# Editing a minibinder against a DUF669 protein

The target is a DUF669 domain-containing protein from Flavobacteriales.

Target sequence: MKNSQTTLVNVKELPNLHLVEASPRELSSEYWTPETPGEYKVGVVLSLKEESYTDDKTGESILLPCIIMLSQNEDQTFSTIRNGSKRLYATIESAIESGELMVESTAVRITFLGKMKNKTNQFLSDKWSVKPLIY

Starting binder: SEEEERRERIRRLREQLEFVMFAVSFDDEDDIMKLVSFLKRNYGKDALDVLSDLYEEYKDKLPSYKREQTKFILEELRKS

The predicted pose of the binder on its target:
Amino acid sequence: MKNSQTTLVNVKELPNLHLVEASPRELSSEYWTPETPGEYKVGVVLSLKEESYTDDKTGESILLPCIIMLSQNEDQTFSTIRNGSKRLYATIESAIESGELMVESTAVRITFLGKMKNKTNQFLSDKWSVKPLIY
Amino acid sequence: SEEEERRERIRRLREQLEFVMFAVSFDDEDDIMKLVSFLKRNYGKDALDVLSDLYEEYKDKLPSYKREQTKFILEELRKS
């Protein structure tokens, strides 16, 4: 008799877990910190997340963008990666809203193009390329 | 307990600061200063201590622009 919801594992019903195949998806995540222009990742966007941290005393919030991506490694295993670039987040968000990118579906190449001066201040901004892959 | 709450608070702070250090790119000094003000008001010296420990542990794995960003945040956290 099958139950659609189970809260406990019955150890007597488990196969030899050493012999079963693992999902290629690594559930832990790592940060992607590009070092050089041209560095890229390929894969699918899993989610966009903006976390608001509210100051209890002032009511002010700080918004930290987070892109979560399932990235394919050279050996064809997968890693879950995170990046918090505001410019990349905005590009991907716009592509999702326009239907050009579908979460968990559209394979993309995301390339870090380097840092460049902002027109309005002295800080260097990330520049990115996001291209759907053709296959 | 109060001690368990403090440990959990520091754990969340460390997780947040890891994300900031490795992944977040700030385009505007004003955004950095908002973060600094938030950290000072909500965590006080703990923010400085945690980020300093993270930086010393990981600085050799950071590109130059991330090291510069993190050092700027640390400098601002040290100001009273």

Every structure and binding effect described here is a computed prediction, not a measurement.

## Helix contacts and a loop proline

Problem: Binder Y65, in helix 4, hydrogen-bonds to the backbone of target P34 and rests against target F112 and K115. What does Y65K do?

Solution: The edit is predicted to be deleterious, so the starting binder remains the working design. The lysine cannot be placed reliably, but losing a ring that both packs and hydrogen-bonds is a plausible cost.

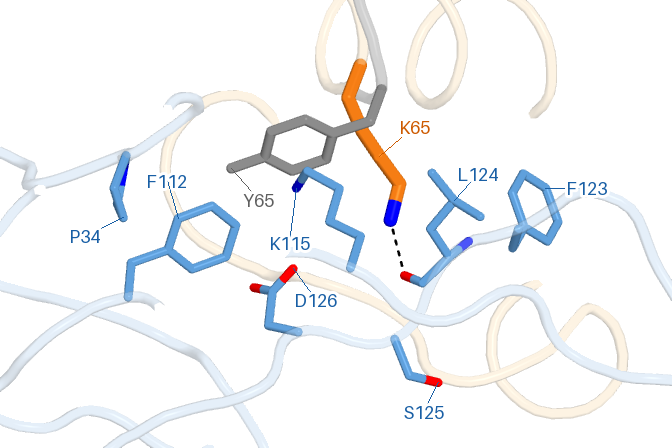
Y65K near target P34, F112 and K115, with the old side chain gray, the new one orange and target residues blue. Each close-up shows one of several predicted models, with close polar atoms joined by dashes; a bond that most other predictions lack is treated as absent in the text.

Problem: Binder N42, in helix 2, only grazes target D55 and D56. How does N42L fare?

Solution: The predicted effect is neutral, and N42 stays. Leucine just brushes target T54, probably burying too little surface to matter.

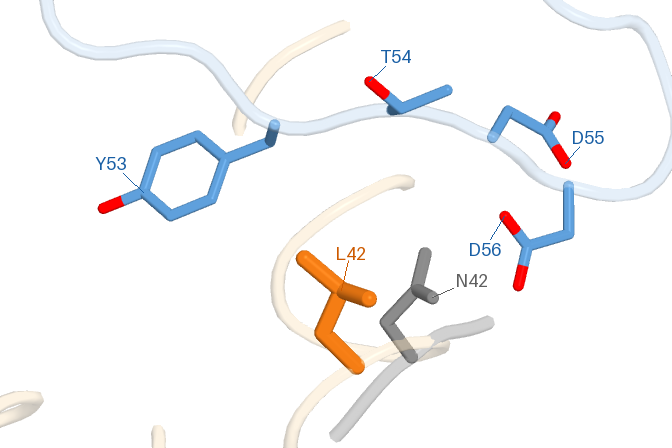
N42L beside target T54, D55 and D56.

Problem: Binder A23, in helix 1, nestles against target Y31 and N83 and shares a backbone hydrogen bond with target G84. What happens with A23L?

Solution: This is a predicted loss, so alanine stays. The new geometry is uncertain, though such a close backbone approach may leave little room for leucine.

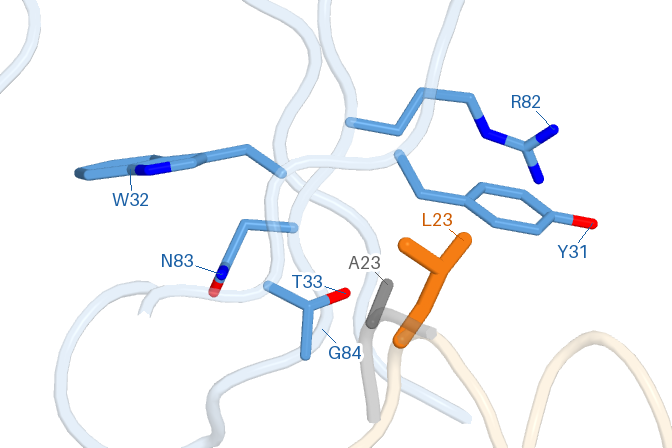
A23L among target Y31, N83 and G84.

Problem: Binder P63, in a loop, lies against target T33 and E35. What follows from P63S?

Solution: Serine is predicted to destabilize the complex and is dropped. No dependable structure emerges to explain this, but proline's rigid ring may help shape the loop.

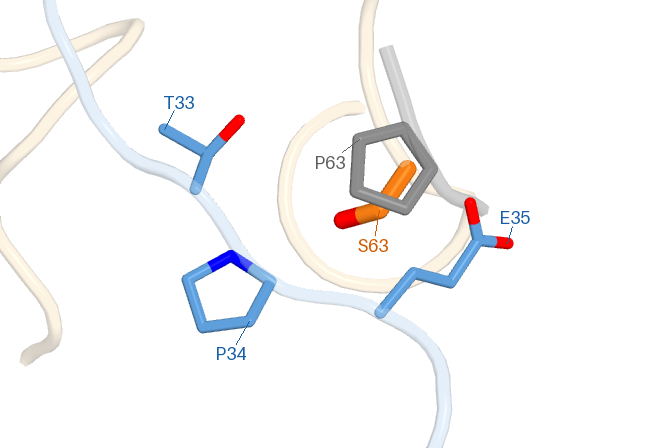
P63S beside target T33, P34 and E35.

## Around target Y31 and T33

Problem: Binder F19, in helix 1, contacts target Y31, L64 and C66, and its backbone hydrogen-bonds to that tyrosine. How does F19R compare?

Solution: The predicted effect is negative, and F19 remains. Arginine still meets target Y31 and forms a salt bridge with target E51, but approaches the positive target R82. Repulsion and lost hydrophobic packing probably outweigh the new bridge.

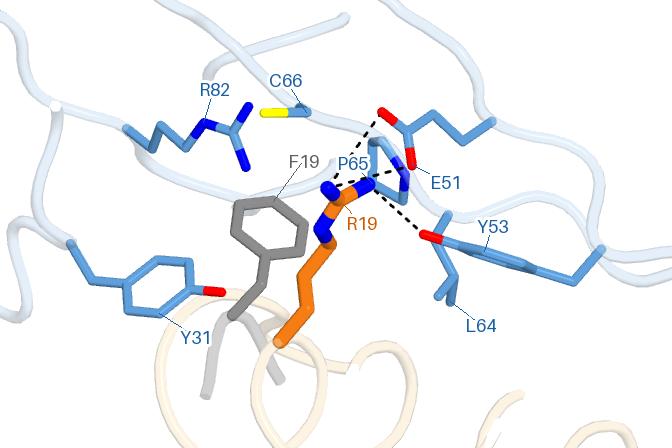
F19R among target Y31, E51, L64, C66 and R82.

Problem: Binder K66, in helix 4, leans on target T33. Does K66R make a difference?

Solution: It is predicted to be beneficial and joins the working design. Arginine touches the same threonine, while binder F19 gains contact with target N83. A subtle change in fit may be responsible, though the local contacts give no clear reason.

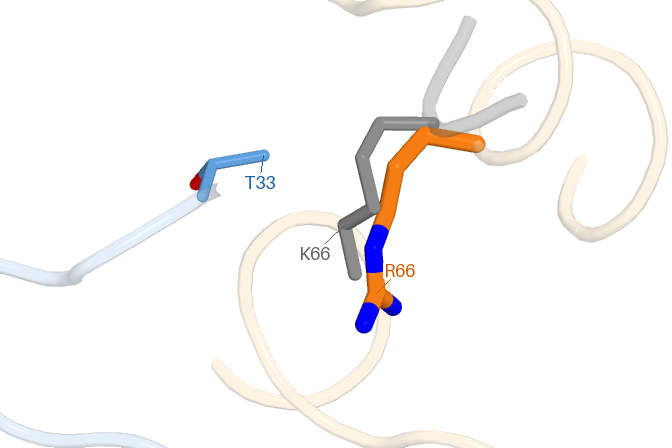
K66R next to target T33.

Problem: Binder F22, in helix 1, sits against target Y31 while its backbone hydrogen-bonds to target T33. What does F22E bring?

Solution: The result is a large predicted loss, and the edit is discarded. Glutamate preserves both contacts, although binder F19 loses target N83 amid other shifts. A charged carboxylate is probably a poor substitute for a ring beside target Y31.

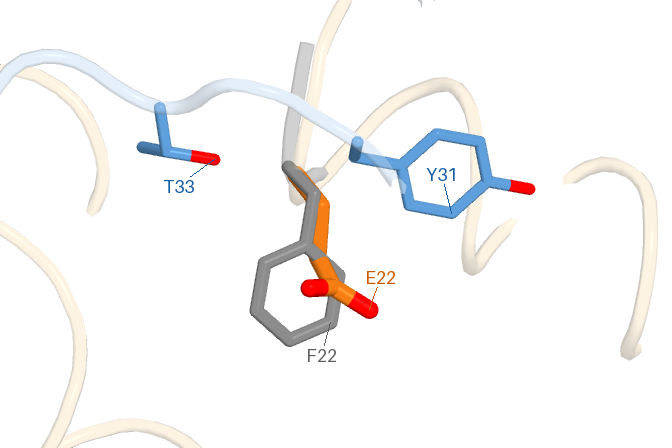
F22E beside target Y31 and T33.

## The target's F123 patch

Problem: Binder I32, in helix 2, touches target F123. What is the effect of I32W?

Solution: Tryptophan is predicted to stabilize the complex greatly and enters the working design. It also meets target F123, presumably offering a broader aromatic surface. The nearby binder loop may contribute too: S25 trades a hydrogen bond to target D126 for a backbone bond with target K86, and binder F26 settles against that lysine. Binder D27, however, now approaches the like-charged target D126.

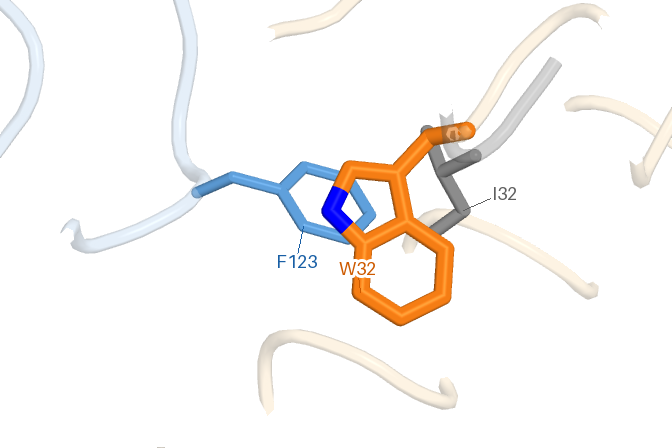
I32W against target F123.

Problem: Binder R9, in helix 1, forms a salt bridge with target D55, and binder F72, in helix 4, touches target F123. How do R9Y and F72T fare together?

Solution: The pair is predicted to be strongly deleterious, and neither is kept. Tyrosine finds no lasting partner, while threonine meets target Q122 and F123. Binder R41 takes over the bridge to target D55. Losing either the arginine or the aromatic ring could matter, and this design cannot separate them.

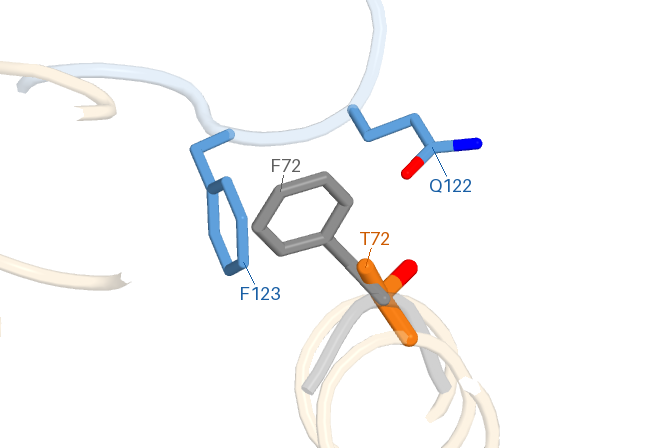
F72T near target Q122 and F123.

## The strands bearing target Y53 and L64

Problem: In helix 1, binder L13 skims target Y53, and binder Q16 rests against it. What comes of L13M with Q16E?

Solution: The combination is predicted to be neutral and is set aside. Glutamate still meets target Y53, while methionine makes no consistent contact. Binder R9 loses its salt bridge, suggesting that this bridge is dispensable.

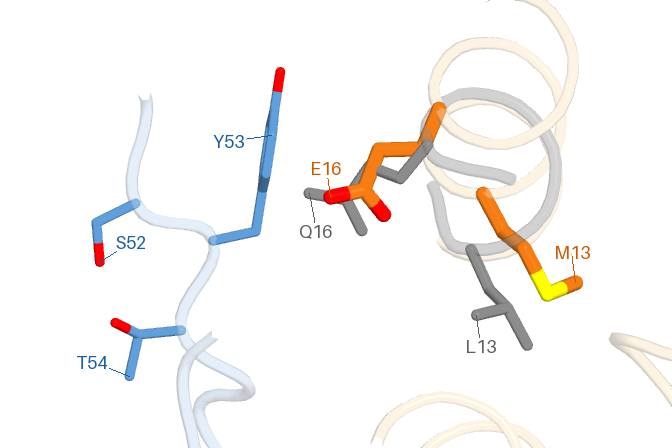
Q16E and L13M near target S52, Y53 and T54.

Problem: Binder F19 now contacts target Y31, L64, C66 and R82 through G84, while binder Y43, in helix 2, grazes target D55. What about F19L plus Y43H?

Solution: The predicted effect is strongly negative, so both are dropped. Leucine retains only target Y31 and L64, and histidine has no stable contact. Reduced packing at position 19 would fit the F19R result, but Y43H may share the blame.

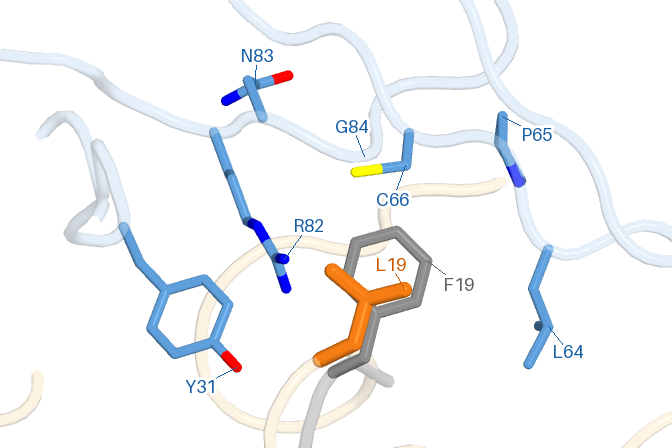
F19L among target Y31, L64, C66 and R82 through G84.

Problem: Binder Q16 still lies on target Y53. What does Q16F do alone?

Solution: Predicted binding is essentially unchanged, and the edit is not adopted. Phenylalanine reaches target Y53, I62 and L64, and the backbones of binder R12 and L13 hydrogen-bond to that tyrosine. The contacts do not explain why these additions bring no benefit.

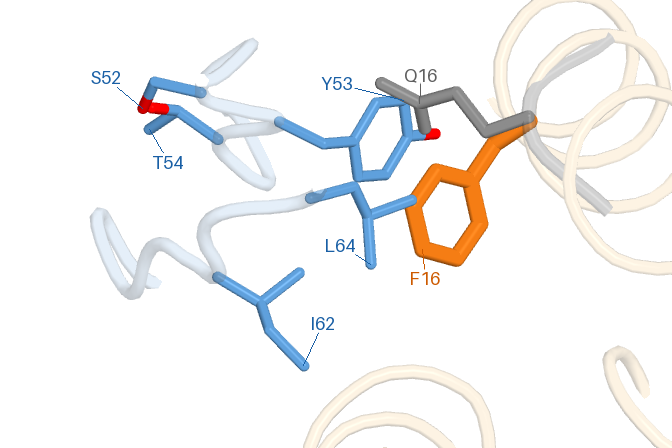
Q16F near target Y53, I62 and L64.

Problem: Binder V24, in the loop after helix 1, lightly touches target L64 and G84. How does V24G turn out?

Solution: Glycine is predicted to be deleterious, so valine stays. Only a faint contact with target G84 remains, and binder F19 loses target L64. Added flexibility may unsettle the neighboring packing.

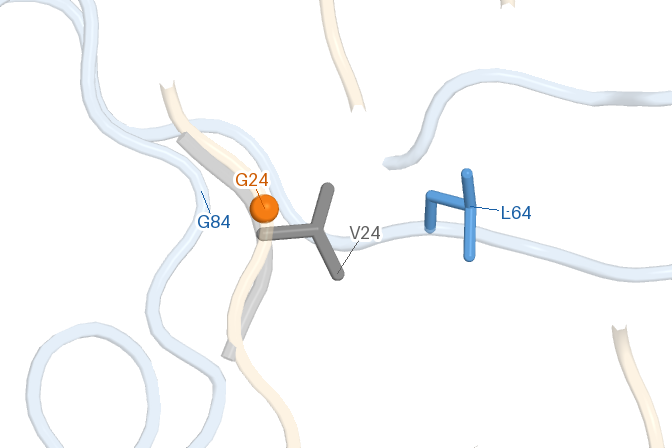
V24G beside target L64 and G84.

Problem: Binder Q16 contacts target Y53, while binder E29, in helix 2, skims target T120 and N121. What happens with Q16L and E29N?

Solution: Together they give a predicted gain, and both enter the working design. Leucine spans target Y53 and L64, asparagine meets target F123, and the backbone of binder D27 hydrogen-bonds to target N121. Neither edit can be credited alone, especially as Q16F also reaches target L64 without benefit.

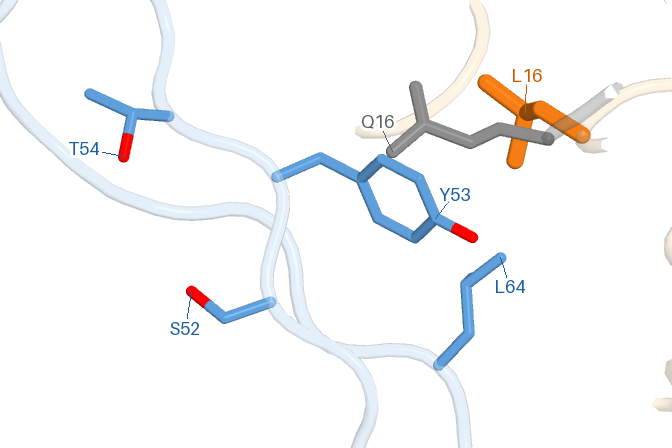
Q16L near target Y53 and L64.

Problem: Binder L35, in helix 2, makes only glancing contact with target I62. Does L35F change anything?

Solution: The edit is predicted to be neutral and is left out. Phenylalanine also just grazes target I62, so its extra bulk apparently goes unused.

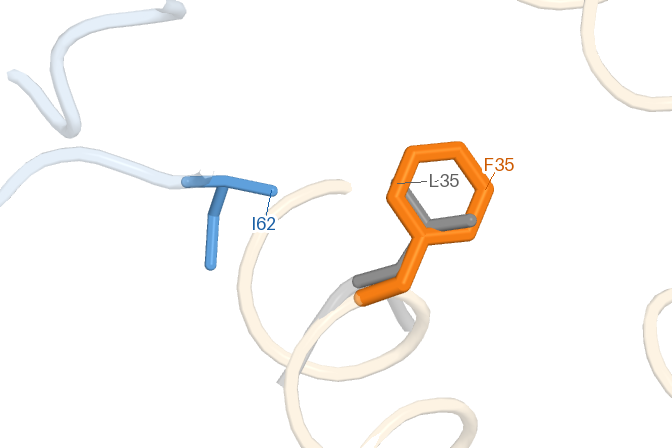
L35F next to target I62.

## The proline loop and binder helices 1 and 2

Problem: Binder P63 still rests on target T33 and E35. How does P63S behave in the current working design?

Solution: It is predicted to destabilize the complex severely, and proline stays. Serine retains only target E35. Binder Y65 loses its hydrogen bond to target P34 and its contact with target F112, and binder R66 leaves target T33. Proline therefore seems to position helix 4.

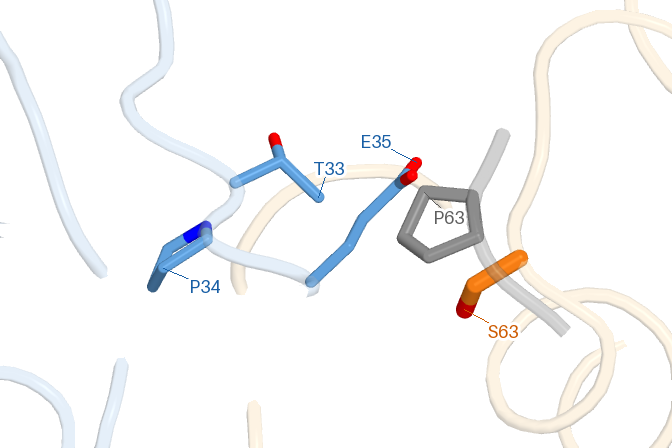
P63S near target T33, P34 and E35.

Problem: Binder E18, in helix 1, leans against target Y31. What does E18I do?

Solution: The predicted effect is neutral, leaving E18 in place. Isoleucine meets the same tyrosine, suggesting that this contact does not depend on charge. Binder F19 loses target R82 and N83 with no evident net cost.

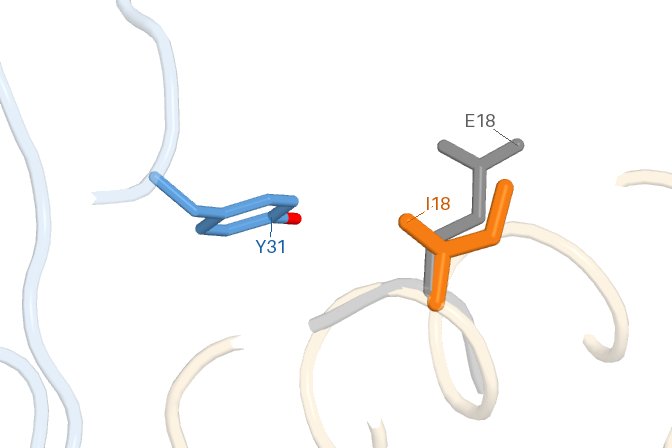
E18I beside target Y31.

Problem: In helix 2, binder F38 contacts target Y53 and I62, while binder R41 currently has no regular partner. How do F38I and R41K fare?

Solution: The pair brings a predicted loss and is discarded. Isoleucine touches target Y53, T54, D55 and I62, while lysine remains unengaged. An aromatic ring may suit this surface better despite having fewer neighbors, but the two edits are not separated.

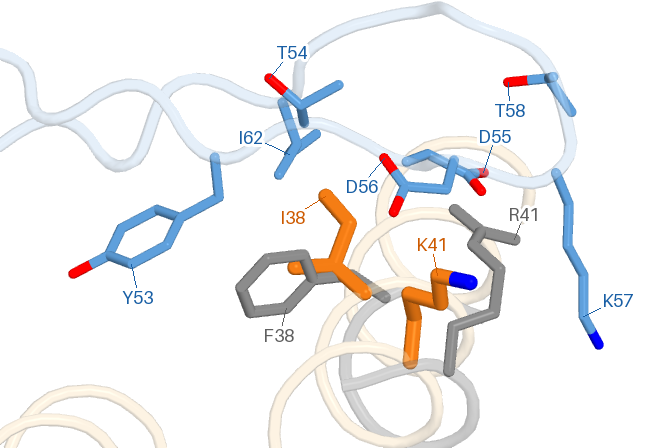
F38I and R41K near target Y53, T54, D55 and I62.

## The interface as a whole

The best design carries Q16L, E29N, I32W and K66R. It shows a large predicted gain over the start, and its interface is modelled with confidence.

Final binder: SEEEERRERIRRLRELLEFVMFAVSFDDNDDWMKLVSFLKRNYGKDALDVLSDLYEEYKDKLPSYRREQTKFILEELRKS

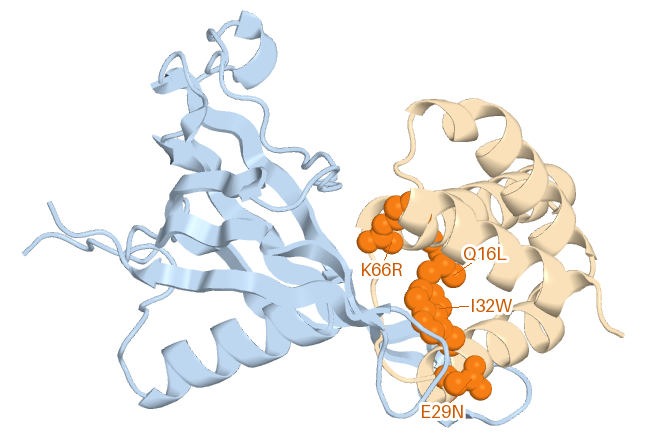
The final complex, with the target pale blue, the binder pale orange and side chains that differ from the start as orange spheres.

The predictions favor aromatic side chains at binder positions 19 and 22 around target Y31, with a small alanine at 23 where the backbones meet. They also favor tryptophan at 32 against target F123, the largest predicted gain from a single edit. Around target T33 and P34, they prefer proline at 63, tyrosine at 65 and arginine over lysine at 66.

Binder L16 and N29 are favored as a pair, and support for keeping F38 and F72 likewise comes only from paired edits. Binder D27 and D31 form modelled salt bridges with target R87 and K86, though neither is tested. The hydrophobic replacements tried at binder positions 18, 35 and 42 make little predicted difference.

For this target, the predictions argue against swapping the binder's interface rings for charged side chains, adding bulk at position 23, or loosening its loops at 24 and 63.